Interviewer: The target is ferritin, an iron-storage protein, from Spirochaetota. Its sequence is: MLSQKMIDRINLQINREMYSAYLYLAMSAKMKELGYTGVGKWLTAQYHEEMFHAIKFAEYLHDQNAEVSYTKIDRPEFKEKEIKPLFQHVLAHEESVTASIREIMELAIAEKDYATQILAQWYIDEQVEEEKNAIEIIQKIDLLGNSPQGLYLLDAELGRRESSVPLDFNKI

The starting design is a 70-residue minibinder: SNNLMEGMTLEQGRQLEDIFFNIHMEFAGLYADGLADGDADPDDIADLDDVAEYAKALLDDAREFLAANQ

Computed backbone of the complex, before any changes:
Amino acid sequence: MLSQKMIDRINLQINREMYSAYLYLAMSAKMKELGYTGVGKWLTAQYHEEMFHAIKFAEYLHDQNAEVSYTKIDRPEFKEKEIKPLFQHVLAHEESVTASIREIMELAIAEKDYATQILAQWYIDEQVEEEKNAIEIIQKIDLLGNSPQGLYLLDAELGRRESSVPLDFNKI
Amino acid sequence: SNNLMEGMTLEQGRQLEDIFFNIHMEFAGLYADGLADGDADPDDIADLDDVAEYAKALLDDAREFLAANQ
């Protein structure tokens, strides 16, 4: 049985995961407006994965007979109009989410909440991959040196991404 | 020979070759599949060919750089 402190913390994290989804969807719209259609598709795929992250926390609360409480999601704010600073923002945001997930792990350890430790480990592993993906994209942008042809090719490659997470609304 | 390769190290040149090779092979394959399918939208096939051709041009530039500096 989850402590109320853990229930509140996981509900806060659901909000943060949905903010991530909202941020990436807003970034997707901006990149498509600017002609980076492939980057936009990549960000839309990321939006779906962040929604899955939120739903996975919500399903966990249901499995623990705990209340899910959806709260106001802040407006995403970003000013980036170029792909490198945009992906630097993505990396910084993912690093903040990593720190947020570590707070859940720290609370789970302090409470000897072993079930939540297992859940948090899944998210920790996901964050390693999220940061790695952003870093690798930034490295490719750096190598391409703002070449219009190179950026066109990178955009096309990124647009081949498909969402790999199942969206099974029967489980909500 | 081209602006993208100026100032690159050998290691950076090898990384660029790998990037351009992988993009070229993927989109050249998609283009060939689109031609063989017969049902594909001609504009989509032309877009695949454009990406494959740009990637090939940059791949050739990277290979020329590596040959000149190895």
């Amino acid at each position: 049985m989850l402590s109320q402190k853990m229930i509140d913390r996981i509900n806060l994290q659901i909000n943060r995961e949905m903010y991530s989804a909202y941020l990436y969807l807003a970034m997707s719209a901006k990149m498509k407006e600017l002609g980076y259609t492939g980057v936009g598709k990549w960000l839309t795929a990321q939006y779906h994965e962040e929604m899955f992250h939120a739903i996975k926390f919500a399903e966990y609360l249901h499995d623990q007979n705990a209340e899910v409480s959806y709260t106001k999601i802040d407006r995403p704010e970003f000013k980036e109009k170029e792909i490198k600073p945009l992906f630097q923002h993505v990396l910084a945001h993912e690093e903040s989410v990593t720190a947020s997930i570590r707070e859940i792990m720290e609370l789970a350890i302090a409470e000897k909440d072993y079930a939540t430790q297992i859940l948090a480990q899944w998210y920790i592993d996901e964050q390693v991959e999220e940061e790695k993906n952003a870093i690798e994209i930034i490295q490719k942008i750096d190598l391409l040196g703002n070449s219009p042809q190179g950026l066109y090719l990178l955009d096309a490659e990124l647009g081949r991404r498909e969402s790999s997470v199942p969206l099974d609304f029967n489980k909500i | 020979s081209n602006n993208l390769m100026e100032g690159m190290t050998l290691e950076q040149g090898r990384q660029l070759e790998d990037i351009f090779f992988n993009i070229h092979m993927e989109f050249a394959g998609l283009y060939a599949d689109g031609l063989a399918d017969g049902d594909a939208d001609p504009d989509d096939i032309a877009d695949l060919d454009d990406v494959a051709e740009y990637a090939k041009a940059l791949l050739d530039d990277a290979r020329e750089f590596l040959a000149a500096n190895q």

Where on the target does it sit?

Designer: On a mostly helical patch from K140 to R160. Target residues L143, L144, Y152, L153 and A156 offer a largely nonpolar surface, with charged E157 and R160 at one end. The binder's first helix reaches from L143 to R160, while its second covers Q149, Y152, L153 and A156. Any residue numbered above 70 is the target's. All structures and binding effects here are computed, and none is measured. Each step is compared with the best design so far, called the reference.

Interviewer: The first step is Q12->F + I19->L + I23->M, in the first helix. Q12 rests on L143, I19 grazes K140 and L143, and I23 meets L153 and E157. Is weaker binding predicted than with the starting design?

Designer: Yes, far weaker binding is predicted, so the start remains the reference. The variant cannot be placed reliably on the target, and this step alone cannot show which swap is responsible.

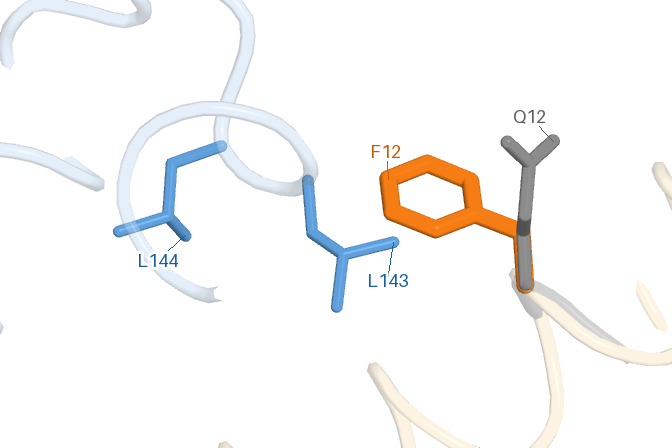
Q12->F is overlaid on the earlier design's pose near L143 and L144, with the old side chain gray, the new one orange and target residues blue. Dashes in these pictures mark polar contacts in a single prediction; the text goes by what most predictions agree on, which may be fewer bonds.

Interviewer: In the second helix, D47 only brushes the target's Y152. How does D47->F fare?

Designer: It is predicted to fare better, and becomes the reference. F47 lies against Y152, and its ring probably suits that aromatic surface more than a short, charged side chain does.

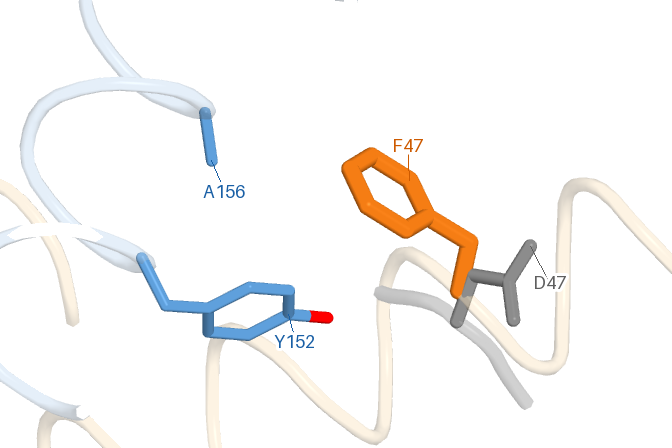
D47->F is shown with target residues Y152 and A156.

Interviewer: L30, in the first helix, leans on the target's R160. I wonder how L30->F affects recognition.

Designer: Predicted recognition suffers, so leucine stays. F30 still contacts R160, but the salt bridge between binder E26 and that arginine disappears. The larger ring may disturb their pairing.

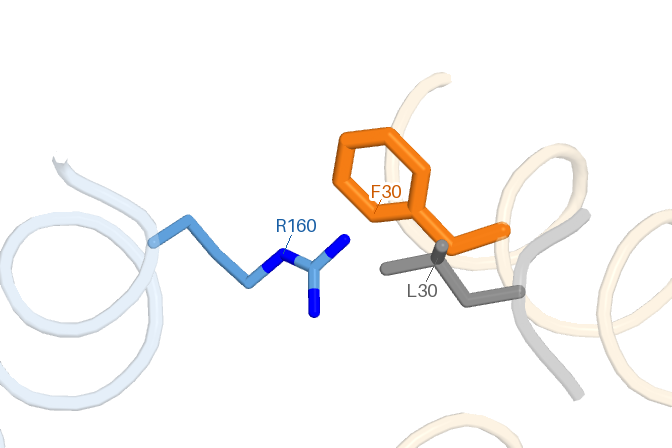
L30->F is shown with target residue R160.

Interviewer: Y54, in the second helix, sits against the target's Y152. Is the Y54->T variant predicted to hold on more tightly?

Designer: Seemingly yes: its modelled grip is far tighter, and it becomes the reference. T54 touches Q149 and L153 as well as Y152. A smaller side chain plausibly lets the helix settle more snugly against the target.

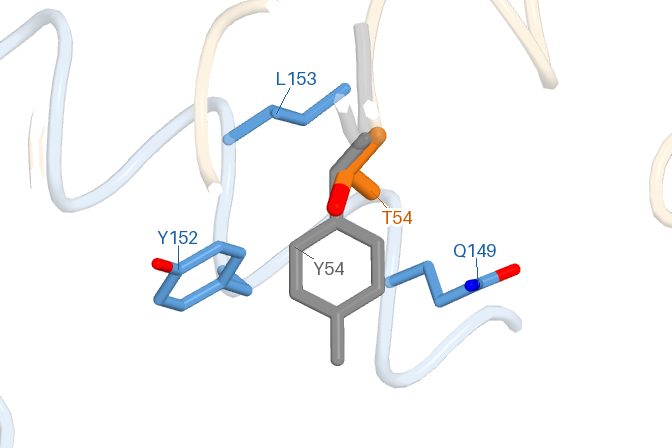
Y54->T is shown with target residues Q149, Y152 and L153.

Interviewer: Take Q12->F alone, replacing the glutamine that rests on L143. Is weaker binding expected?

Designer: Yes, much weaker binding is expected, and the reference stands. No dependable bound arrangement emerges. This swap is damaging by itself, perhaps because a rigid ring fits poorly beside L143, though that does not clear its earlier companions.

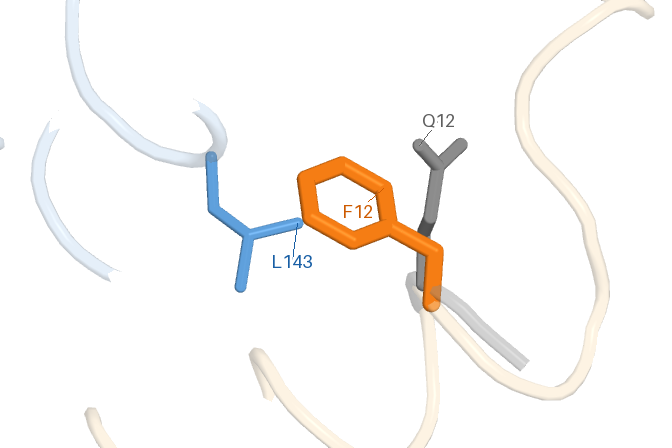
Q12->F is overlaid on the earlier design's pose beside target residue L143.

Interviewer: E26, in the first helix, lies along R160 and forms a salt bridge with it. How does E26->Y fare against the reference?

Designer: It fares worse in the prediction and is dropped. Y26 still touches R160 but cannot pair with its charge, and binder L30 loses contact with it. The negative charge appears to matter.

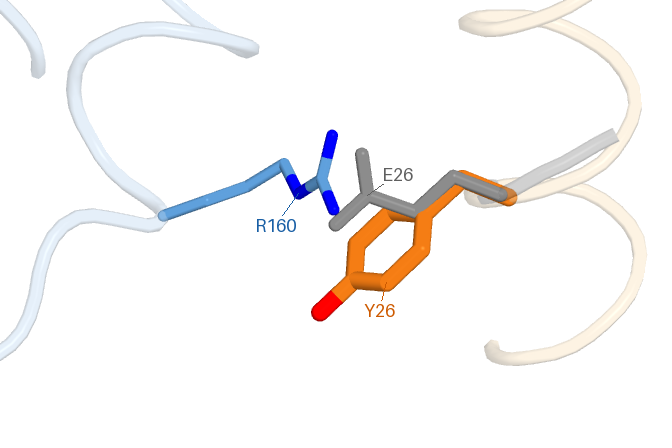
E26->Y is shown with target residue R160.

Interviewer: L30->D puts an acid in place of the leucine leaning on R160. Help me understand its effect on recognition.

Designer: Computed recognition looks essentially the same, so L30 remains. D30 forms a salt bridge with R160, but binder E26 now sits near the target's E157, another negative charge. The attraction may be offset by that repulsion and the lost leucine packing.

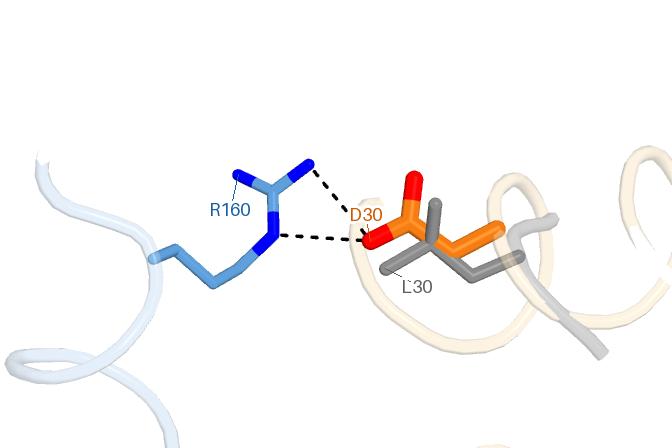
L30->D is shown with target residue R160.

Interviewer: Consider Q15->F + F20->V + V51->F. In the first helix, Q15 contacts L143 and F20 spans L144 and L153; in the second, V51 meets Y152 and A156. Is this variant expected to hold on more tightly?

Designer: Seemingly not; its predicted grip loosens sharply, and the reference is kept. The variant's position on the target is uncertain. Shrinking F20 could leave a hollow and enlarging V51 could cause crowding, but neither effect is isolated.

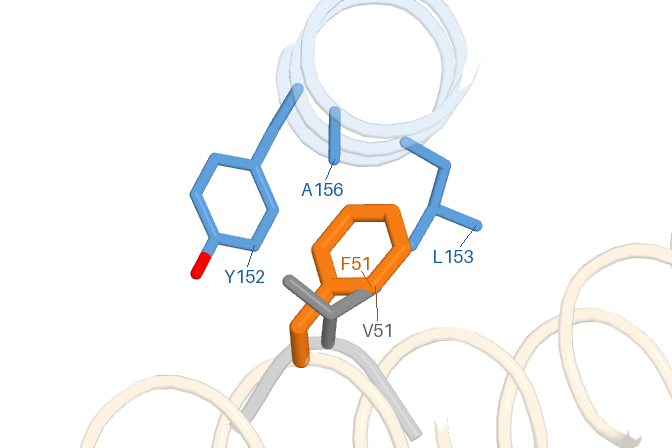
V51->F is overlaid on the earlier design's pose near target residues Y152, L153 and A156.

Interviewer: D49, in the second helix, has no lasting contact with the target. Is the D49->R variant predicted to bind less well?

Designer: No, comparable binding is predicted, and D49 stays. The arginine does not engage the target either, which probably explains why reversing the charge matters so little.

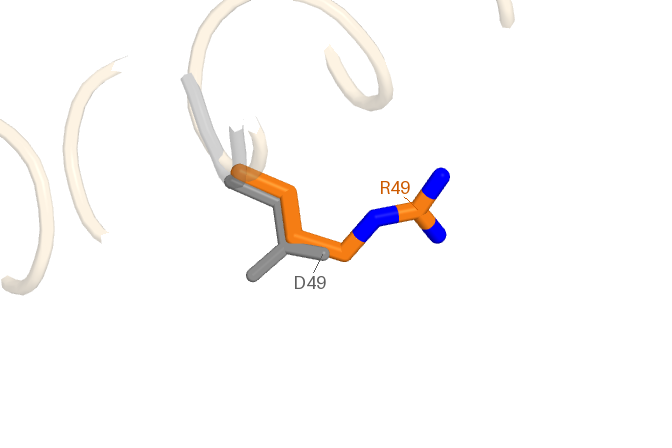
D49->R is shown with no target residue close enough to draw.

Interviewer: Now M8->K + L48->Y + L66->I. M8, in a loop, skims L143, while L48 and L66 in the second helix make no consistent target contact. How does this variant fare?

Designer: It is predicted to fare better, and all three swaps enter the reference. K8 lies against L143 and hydrogen-bonds to its backbone, Y48 lightly touches R160, and I66 stays out of the interface. Lysine offers both a nonpolar stem and a hydrogen-bonding tip, which could explain the gain, but no swap can be credited alone.

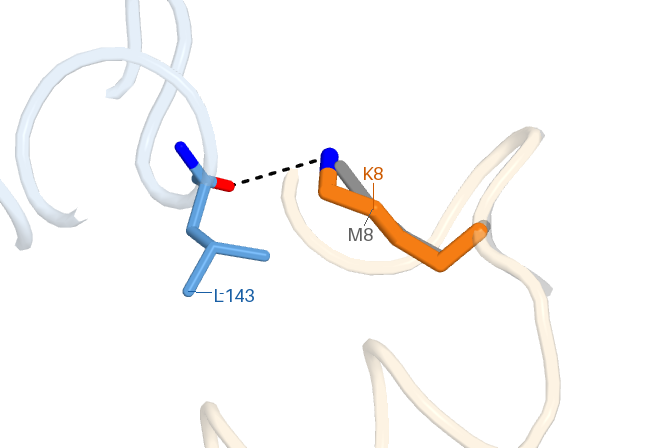
M8->K is shown with target residue L143.

Interviewer: T54 nestles against Q149, Y152 and L153. I wonder what T54->D does to recognition.

Designer: Modelled recognition is about unchanged, so threonine stays. D54 only grazes Y152 and L153, while binder F27 gains contact with E157. Since both small residues serve, the earlier gain here likely owes more to removing tyrosine's bulk than to threonine's particular contacts.

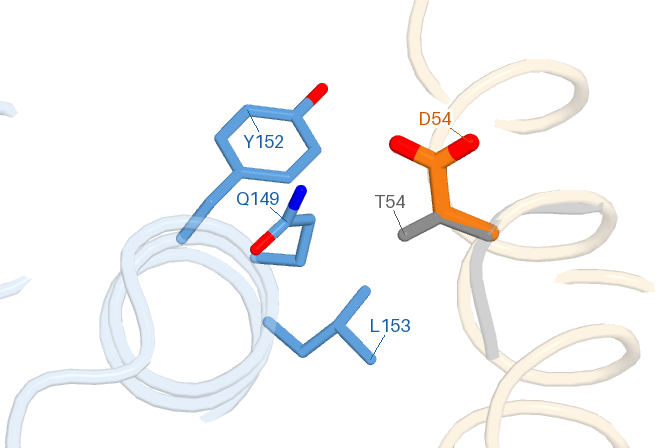
T54->D is shown with target residues Q149, Y152 and L153.

Interviewer: L16->F + I23->L + E26->P alters the first helix, where L16 touches L143, I23 meets L153 and E157, and E26 pairs with R160. Is the modelled hold any tighter?

Designer: Seemingly not; the computed grip is far looser, and the swaps are discarded. F16 reaches L143 and L144, L23 keeps the same partners, and P26 touches R160 without a salt bridge. K8 loses its hydrogen bond, L30 leaves R160, and T54 leaves Y152. Proline may distort the helix and shift the interface, although the other swaps could contribute.

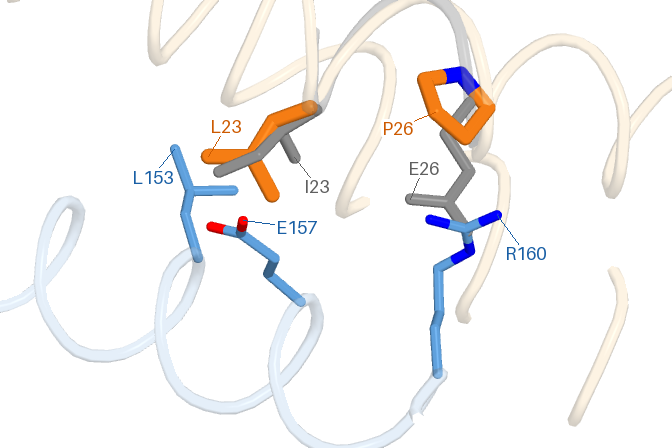
I23->L + E26->P is shown with target residues L153, E157 and R160.

Interviewer: In G29->D + G34->A + F47->H, the first-helix glycines have no stable target contact, while F47 covers Y152 and A156. Is weaker binding expected here?

Designer: No, similar binding is expected, and the reference holds. D29 and A34 remain outside the interface, and H47 keeps Y152 but not A156. Another flat ring may be an adequate partner for the tyrosine, unless the accompanying swaps mask a loss.

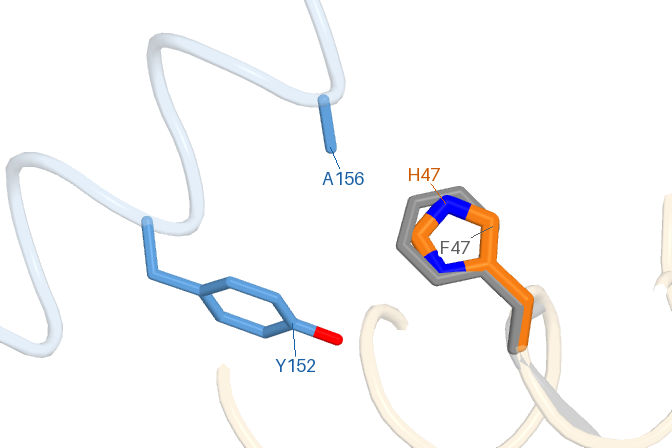
F47->H is shown with target residues Y152 and A156.

Interviewer: E26 pairs with R160, neighbouring F27 rests on A156 and R160, and A55 in the second helix touches L153. How does E26->V + F27->Q + A55->Y fare?

Designer: It is predicted to fare far worse and is set aside. There is no trustworthy pose to read contacts from. Losing the acid, losing the ring and crowding L153 are all possible causes.

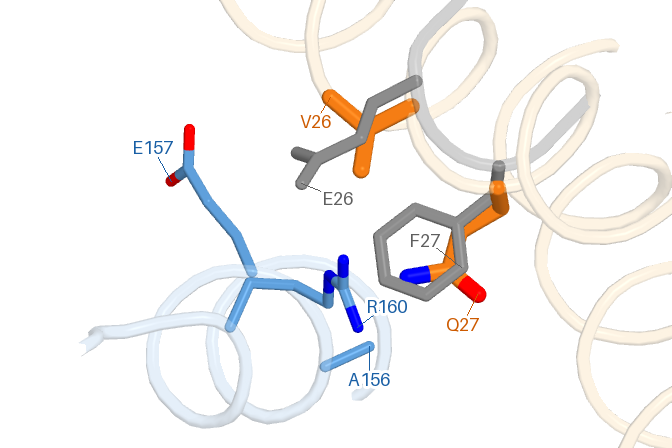
E26->V + F27->Q is overlaid on the earlier design's pose near target residues A156, E157 and R160.

Interviewer: E26->D shortens the acid that lies along R160 and pairs with it. How does that affect recognition?

Designer: Predicted recognition stays about the same, and E26 remains. D26 gives up the packing but keeps the salt bridge, suggesting that charge matters more than length.

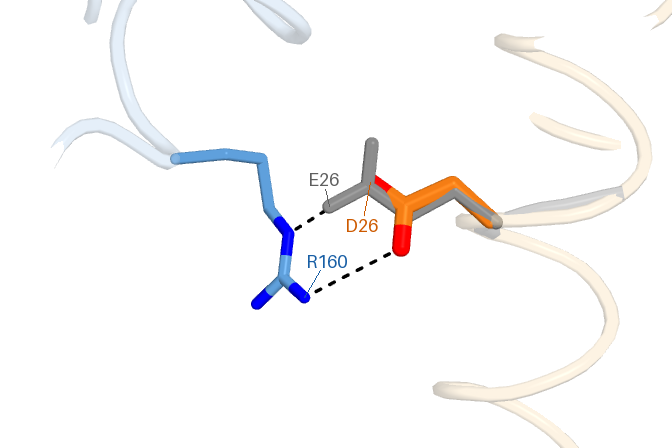
E26->D is shown with target residue R160.

Interviewer: Loop residue L4 contacts L144 and S147, Q12 rests on L143, and F27 on A156 and R160. Is L4->H + Q12->W + F27->W predicted to hold on more tightly?

Designer: Seemingly not; its modelled grip loosens greatly, so the reference is unchanged. W12 touches L143 and hydrogen-bonds to its backbone, and W27 keeps its partners while adding a hydrogen bond to E157. However, H4 disengages, K8 loses its bond to L143, and F47 leaves A156. The new bonds apparently cannot make up for what is displaced, though the blame cannot be divided among the swaps.

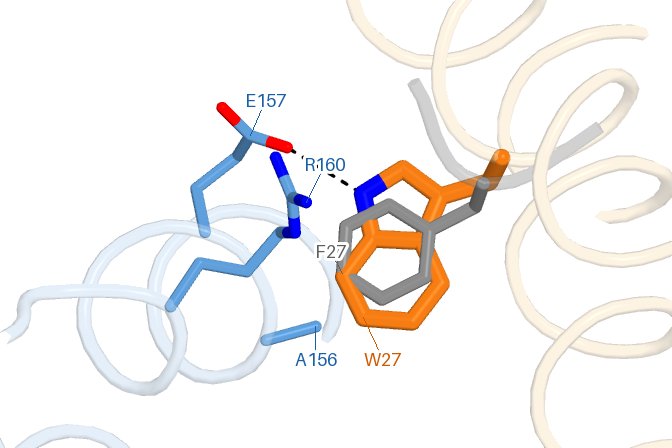
F27->W is shown with target residues A156, E157 and R160.

Interviewer: Take F27->D + F47->P + L58->P. F27 contacts A156 and R160; in the second helix, F47 covers Y152 and A156, and L58 meets Q149 and L153. Is weaker binding predicted?

Designer: Yes, far weaker binding is predicted, and the reference stays. No convincing complex emerges. The prolines probably disrupt the second helix while the swaps strip away nonpolar surface, but their separate effects are unknown.

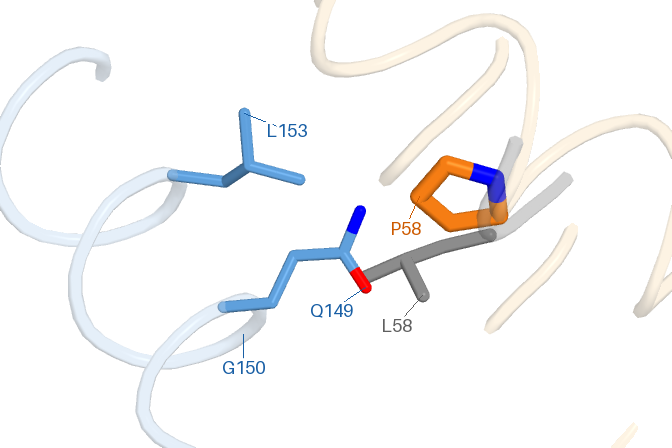
L58->P is overlaid on the earlier design's pose near target residues Q149, G150 and L153.

Interviewer: Which design ranks best overall?

Designer: The one carrying M8->K + D47->F + L48->Y + Y54->T + L66->I. It is predicted to bind far better than the start, with a confidently modelled interface. Its sequence is: SNNLMEGKTLEQGRQLEDIFFNIHMEFAGLYADGLADGDADPDDIAFYDDVAETAKALLDDAREFIAANQ

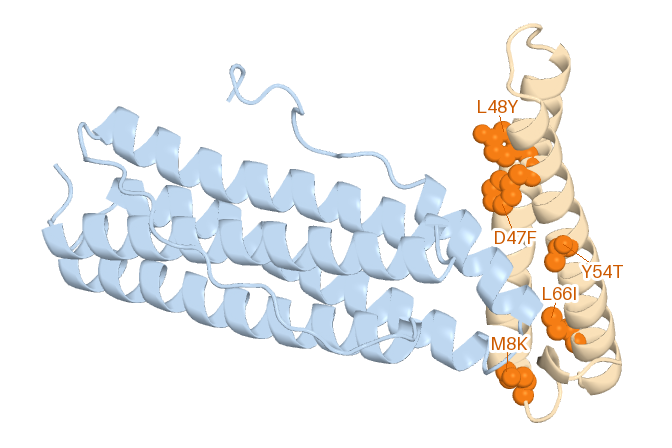
The final complex shows the target in pale blue and the binder in pale orange, with side chains that differ from the start as orange spheres.

Interviewer: What does this target want from a binder?

Designer: The predictions favor a nonpolar core with polar anchors at its ends. Binder L4, L16, F20, I23, F27, V51, A55 and L58 cover the target's leucines and A156, though none is varied alone. Around Y152, the predictions favor a ring at binder position 47 and a small residue at 54, with D50 supplying a hydrogen bond. At R160 they favor an acid at 26 and leucine or aspartate at 30. At L143, the best design has Q12, Q15 and a lysine at 8 that reaches the target's backbone.

They disfavor phenylalanine at 12 or 30, tyrosine at 26 or 54, and combinations that put proline in the helices or replace F20 or F27 with smaller side chains.